# Mutating a minibinder against a Sphingomonadales ABM domain-containing protein

Our target was an ABM domain-containing protein from Sphingomonadales: MQNLVFVRFFPKEGAFDRVKAILETMVENTRTEPGCLVYDLYEVKDPEGNGGVLGLVEQYRDDAALLAHREYQYYKDYRATIMDYLRAPIEVNLLNPIDVR

We started from this minibinder: NDLKHMSFKDQKRFEKLIKENMFEANKKVLTEKEIDQVVQKIVDQAKERGIKGADQSKDWLRMLLLAQ

This is the structural model for those sequences.
Amino acid sequence: MQNLVFVRFFPKEGAFDRVKAILETMVENTRTEPGCLVYDLYEVKDPEGNGGVLGLVEQYRDDAALLAHREYQYYKDYRATIMDYLRAPIEVNLLNPIDVR
Amino acid sequence: NDLKHMSFKDQKRFEKLIKENMFEANKKVLTEKEIDQVVQKIVDQAKERGIKGADQSKDWLRMLLLAQ
């Protein structure tokens, strides 16, 4: 299994930039991991063009790579910090690739 | 669909049950053992509520918790 996931974050009012900054640090750090294939950050917009939701597409080589990701200090720091800025739980969807480059 | 072994009604009930448990599960970094305990708790709650097939979704649910 390729461990391809879509993750969404729902910042509290006024917290969008703070959540974005935490996740930008995670992008920089996670992309250095040998087992990380994809770690891409997005603003998720609705059909009316409203943002306010941050999204990550993440892919790891295998289960061991995902477990290793969770052991880095920057991962622990992110999890210790980010929940204070969210109005709802982190949402995860597993993805099956159909037609990807 | 990782839940396609379940009826549509039970999929929606299970998804709601998962969301109910996810707020507490997100509060800290869970060890693998703690994740397995949360997975089992959710499956047990599903069984208590008559939701069929949740026990066949443990690996999928474990991955949802690991990938946060």

All the structures and binding outcomes here came from computation, and none was measured.

## The first and third helices

The first mutant combined N26Q and A67Y. Asn26, in the binder's first helix, lay against target Met83 and hydrogen-bonded to Arg79 and the Ile90 backbone. Ala67, in the third helix, touched only target Val5. Against the parent, our best design so far, the predicted advantage went to the mutant, and both mutations were carried forward.

Gln26 kept the old contacts and also packed against target Pro89 and Ile90. Tyr67 hydrogen-bonded to target Gln2 and spread over Val5, Tyr60, Leu66, Val92 and Leu94. Both larger side chains probably filled unused space, though we couldn't divide the credit.

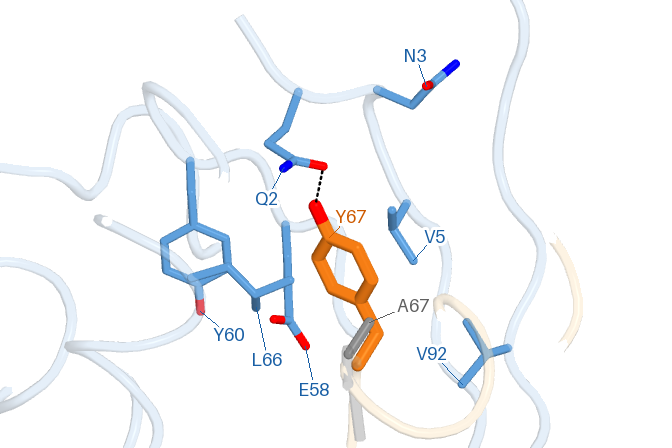
A67Y, with the old side chain gray, the new one orange, and target residues including Gln2, Val5, Tyr60 and Val92 blue. Here and below, any dashes link polar atoms that lie close in one sampled model; the text goes by what most predictions agree on, which may be fewer bonds.

Next came K27W with L66F. Binder Lys27 only grazed target Met83, while binder Leu66 rested on the target's Leu66 and Arg70. When we made these mutations, predicted binding went down. Trp27 reached target Met83 and Asp84, and Phe66 added target Leu67, but binder Met22 came off target Pro89. Accommodating the rings may have disturbed the existing fit.

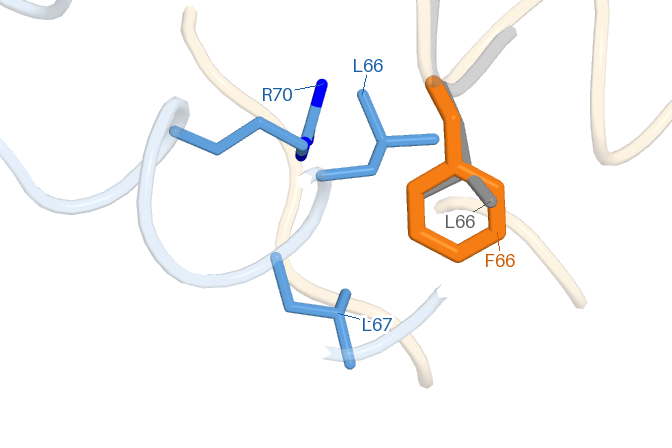
L66F beside target Leu66, Leu67 and Arg70.

We then paired M63F with L66W in the third helix, where Met63 touched target Leu94 and Leu66 met target Leu66 and Arg70. Relative to the parent, modelled binding deteriorated. Phe63 added target Val5, Val92 and Asn93, and Trp66 added target Leu67. However, binder Glu32 lost that same leucine, and binder Tyr67 lost its hydrogen bond to target Gln2, so the extra bulk perhaps displaced useful neighbours.

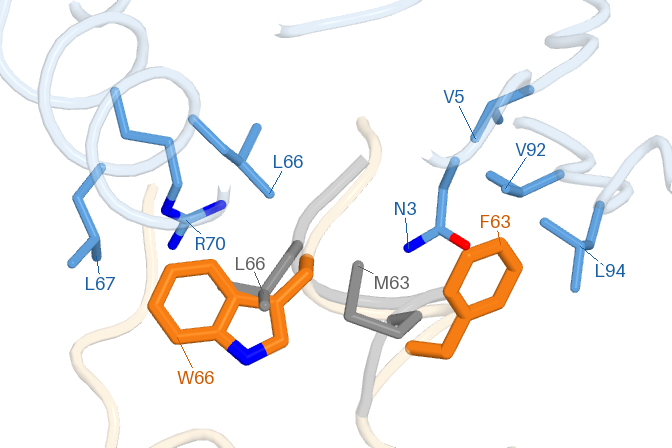
M63F and L66W among target residues including Val5, Leu67, Arg70 and Leu94.

M22W and E32D changed Met22, in the first helix against target Pro89, and Glu32, in the second helix against target Leu67. This mutant gave a loss in predicted affinity. Trp22 stayed on the proline and hydrogen-bonded to the target's Ile90 backbone, while the shorter Asp32 scarcely reached the leucine. Either the tryptophan's size or the aspartate's shorter reach could have been responsible.

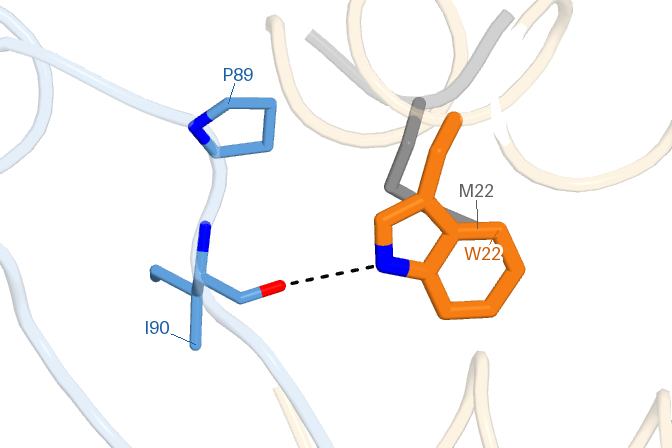
M22W with target Pro89 and Ile90.

## Around the target's Arg79, Pro89 and Ile90

Q26E swapped an amide for an acid of nearly the same shape. Binder Gln26 packed against target Met83, Pro89 and Ile90, with hydrogen bonds to Arg79 and the Ile90 backbone. In the prediction, the mutation left the binder far less sticky toward the target.

Glu26 kept those contacts, while binder Gln68 lost its hydrogen bond to target Arg79 and binder Lys19 gained a salt bridge to target Glu91. That hardly explained so large a drop. A likelier cause was the cost of pulling a charge out of water and setting it against nonpolar side chains.

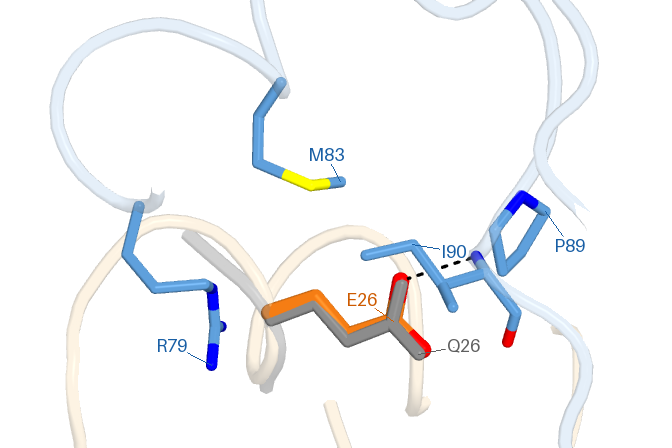
Q26E amid target Arg79, Met83, Pro89 and Ile90.

K19T replaced a first-helix lysine that just brushed target Pro89 and Glu91. Mutant versus parent was about a tie in predicted binding, so we kept the parent. Thr19 settled against the proline, but that contact apparently added little.

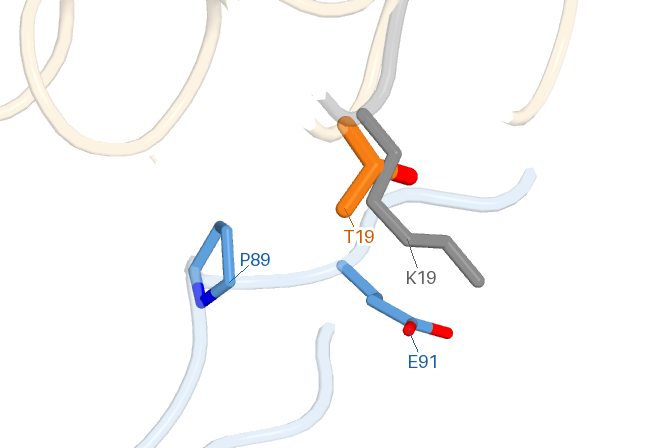
K19T near target Pro89 and Glu91.

Q68Y took us to the binder's C-terminus, where Gln68 made a backbone hydrogen bond with target Tyr78 and also bonded to Arg79. With tyrosine there, computed binding fell. Tyr68 preserved those bonds and added packing against target Arg79, Ile90 and Val92, so the contacts didn't explain the result. Possibly the rigid ring was an awkward fit.

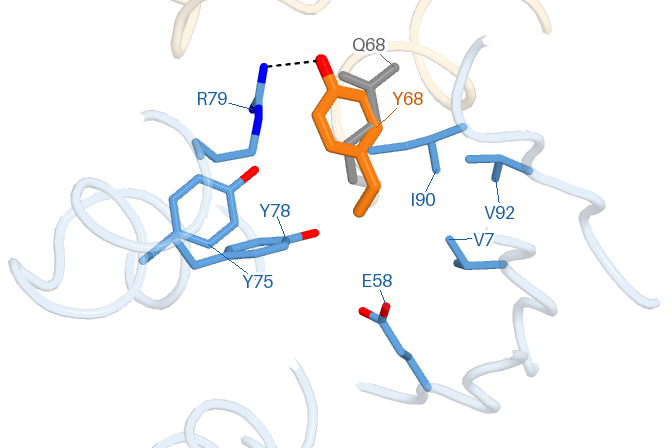
Q68Y with target residues including Tyr78, Arg79, Ile90 and Val92.

With Q26F, we put a ring where the binder's glutamine had spanned target Met83, Pro89 and Ile90. Predicted binding weakened relative to the parent. Phe26 lay against target Arg79 instead, giving up that patch and the hydrogen bond to the Ile90 backbone. Binder Lys28 and Gln68 also lost their bonds to the arginine. Hydrophobicity alone, it seemed, couldn't replace a well-placed amide.

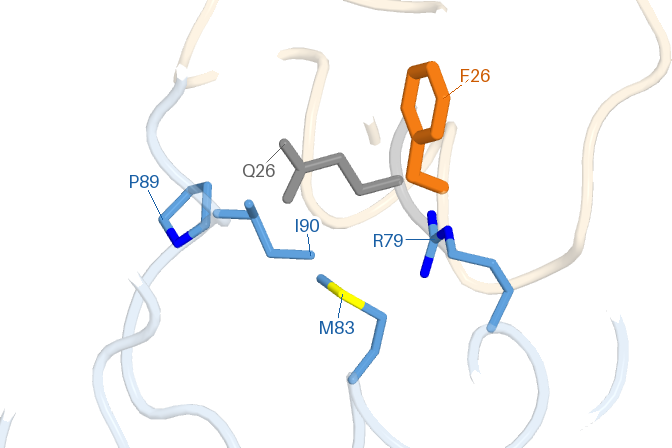
Q26F alongside target Arg79, Met83, Pro89 and Ile90.

Q26K replaced the same glutamine, bonded to the target's Ile90 backbone, with a flexible, positively charged side chain. The result was a predicted loss of affinity. Lys26 retained target Met83 and the backbone bond with Arg79, but let go of Pro89 and Ile90. Binder Met22 left the proline too, and binder Lys28 and Gln68 lost their bonds to the arginine. This site probably disfavored charge of either sign.

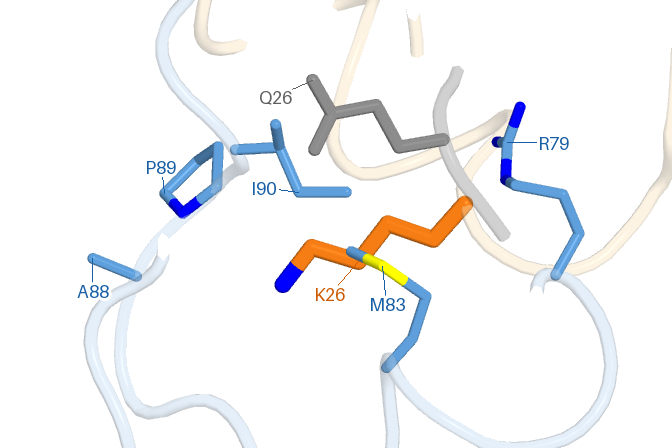
Q26K with target Arg79, Met83, Ala88, Pro89 and Ile90.

Then Q26R and Q68A together replaced the binder glutamines that hydrogen-bonded to target Arg79. The pair made the modelled binder less sticky. Arg26 lost the bond to the target's Ile90 backbone and brought its positive charge close to Arg79. Ala68 touched target Val7 and kept the backbone bond with Tyr78, but no longer bonded to Arg79. Repulsion and lost hydrogen bonds were both plausible causes, and neither mutation was tested alone.

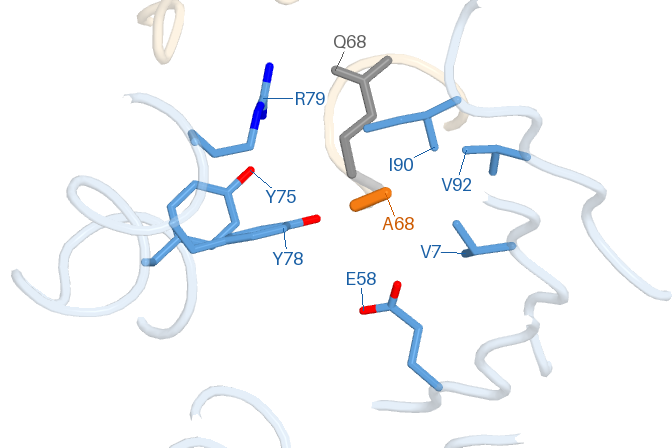
Q68A with target residues including Val7, Tyr78 and Arg79.

Q68L put a branched hydrocarbon in place of the terminal glutamine, the partner of target Tyr78 and Arg79. Between mutant and parent, the predicted advantage lay with the mutant, which became the new parent. Leu68 traded the hydrogen bond to target Arg79 for packing against Arg79 and Ile90, and made a backbone bond with target Tyr75. Remember that arginine has a nonpolar stalk beneath its charged tip. Leucine may have suited that surface better than polar glutamine or bulkier tyrosine.

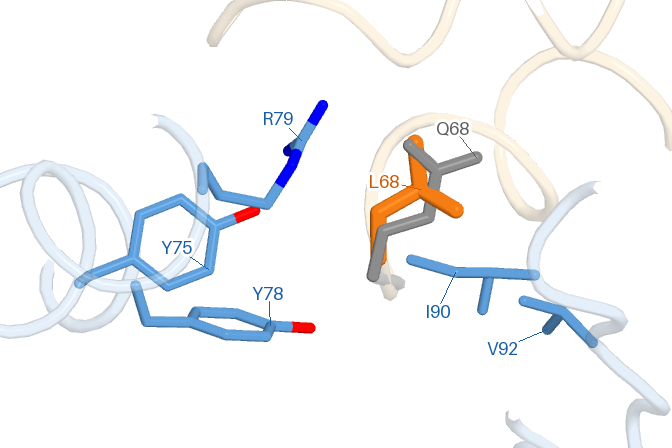
Q68L among target Tyr75, Tyr78, Arg79, Ile90 and Val92.

## The helical faces and their surroundings

On this parent we tried M22W with L66I. Binder Met22 sat on target Pro89, and binder Leu66 on target Leu66 and Arg70. With both changed, predicted binding went down. Trp22 still covered the proline, while Ile66 kept its backbone bond with the arginine but stopped packing against it. Binder Phe23 also lost target Arg87. Isoleucine's branching near the backbone may have fitted poorly, though tryptophan could equally have been the problem.

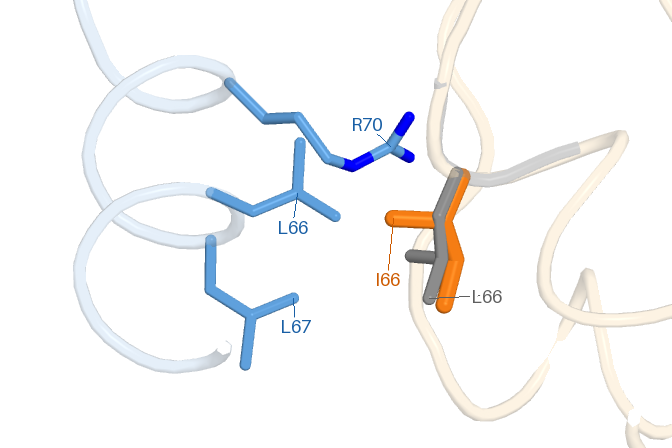
L66I beside target Leu66, Leu67 and Arg70.

K41M changed a second-helix lysine that had no lasting contact with the target. Computed binding remained essentially unchanged, and the parent stayed. Met41 found no steady partner either, presumably because it lay away from the interface.

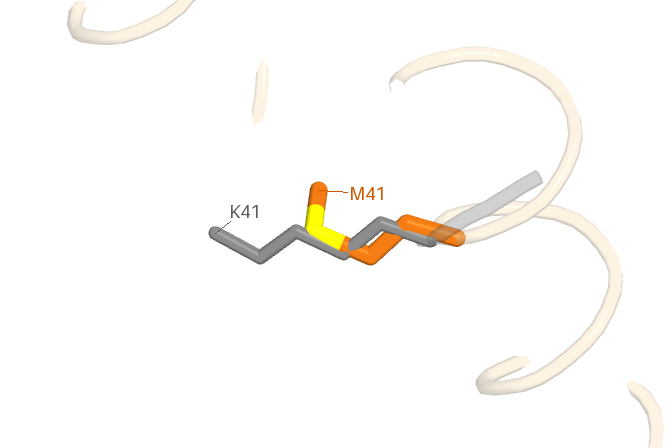
K41M, with no target residue near enough to be drawn.

Next we combined F23P and W60Y. Phe23, in the first helix, lay across target Met83, Arg87, Ala88 and Pro89, while Trp60, in the third, only skimmed target Leu94. This mutant brought a gain in predicted affinity, and we carried both mutations forward.

Pro23 touched only target Pro89. The binder's new Tyr60 packed against target Leu94, which binder Tyr67 released. With so much packing given up, the contacts offered no clear explanation. Tyrosine may have seated better, or proline may have favored a useful backbone shape, but we couldn't separate the two.

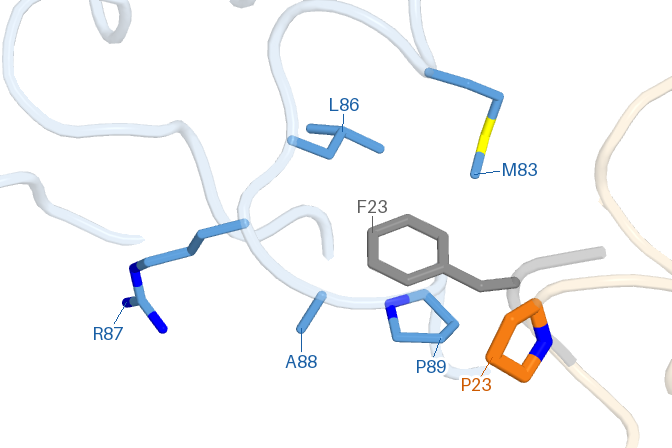
F23P facing target Met83, Leu86, Arg87, Ala88 and Pro89.

Q26D put a short acid where binder Gln26 still engaged target Arg79, Met83, Pro89 and Ile90. It rendered the binder far less sticky in the prediction. Asp26 hardly reached the arginine, binder Met22 and Pro23 left target Pro89, and binder Leu68 lost its bond with target Tyr75. Instead, binder Glu24 met target Met83 and Pro89, and binder Lys27 met target Ala80. The helix appeared to have shifted, probably because a short, charged residue couldn't anchor it.

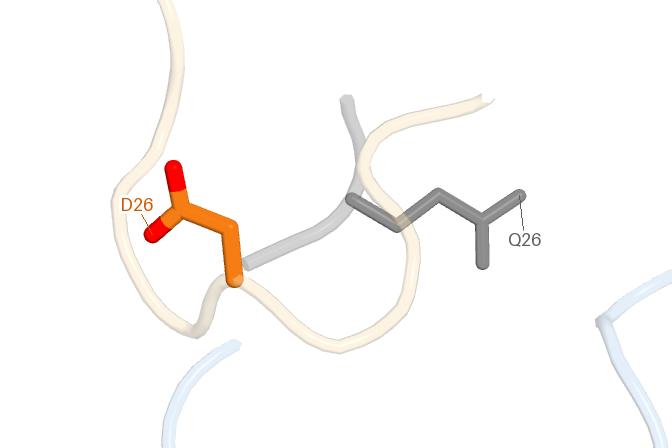
Q26D, with the old binder laid onto the new pose and no target residue near enough to be drawn.

R62F replaced a third-helix arginine in glancing contact with target Asp63 and Leu67. Here the predicted advantage went to the parent. Phe62 made no stable contact, binder Leu65 lost its backbone bond with target Arg70, and binder Tyr67 came off target Val92. The ring may have unsettled the helix's placement while offering nothing in return.

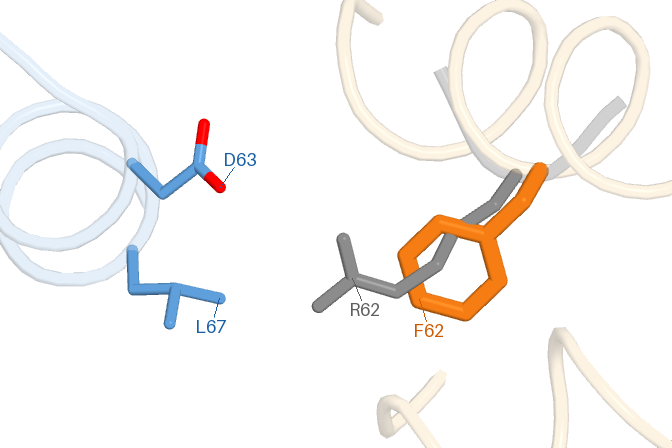
R62F near target Asp63 and Leu67.

## The whole interface

The best design carried F23P, N26Q, W60Y, A67Y and Q68L, and was predicted to bind far better than the start. This was its sequence: NDLKHMSFKDQKRFEKLIKENMPEAQKKVLTEKEIDQVVQKIVDQAKERGIKGADQSKDYLRMLLLYL

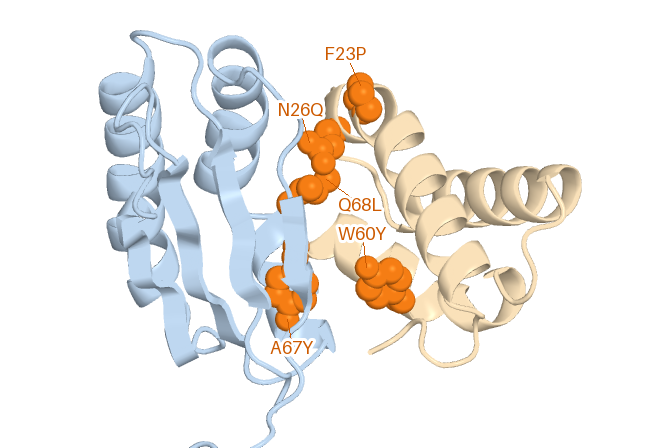
The final complex, with the target pale blue, the binder pale orange, and side chains that differ from the start as orange spheres.

So what did this target want? Most clearly, the predictions favored a neutral amide at binder position 26, long enough to cover target Met83, Pro89 and Ile90 while hydrogen-bonding to the Ile90 backbone. At binder position 68 they favored a medium-sized aliphatic residue, leucine, against target Arg79 and Ile90.

They also favored binder Tyr67 across the target's Val5, Tyr60, Leu66 and Val92, binder Tyr60 on target Leu94, and binder Pro23 on target Pro89, although each arrived with another mutation. Backbone hydrogen bonds completed the interface, linking binder Lys28 to target Arg79, and binder Leu30, Leu65 and Leu66 to target Arg70.

The predictions argued against phenylalanine or a charge at binder position 26, above all an acid, and against the aromatic residues tried at 62 and 68. Larger rings at 22, 27, 63 and 66 also fared worse, though they were tested only in pairs. Here, the predictions tended to favor side chains that preserved their neighbours' fit over those that simply touched more of the target.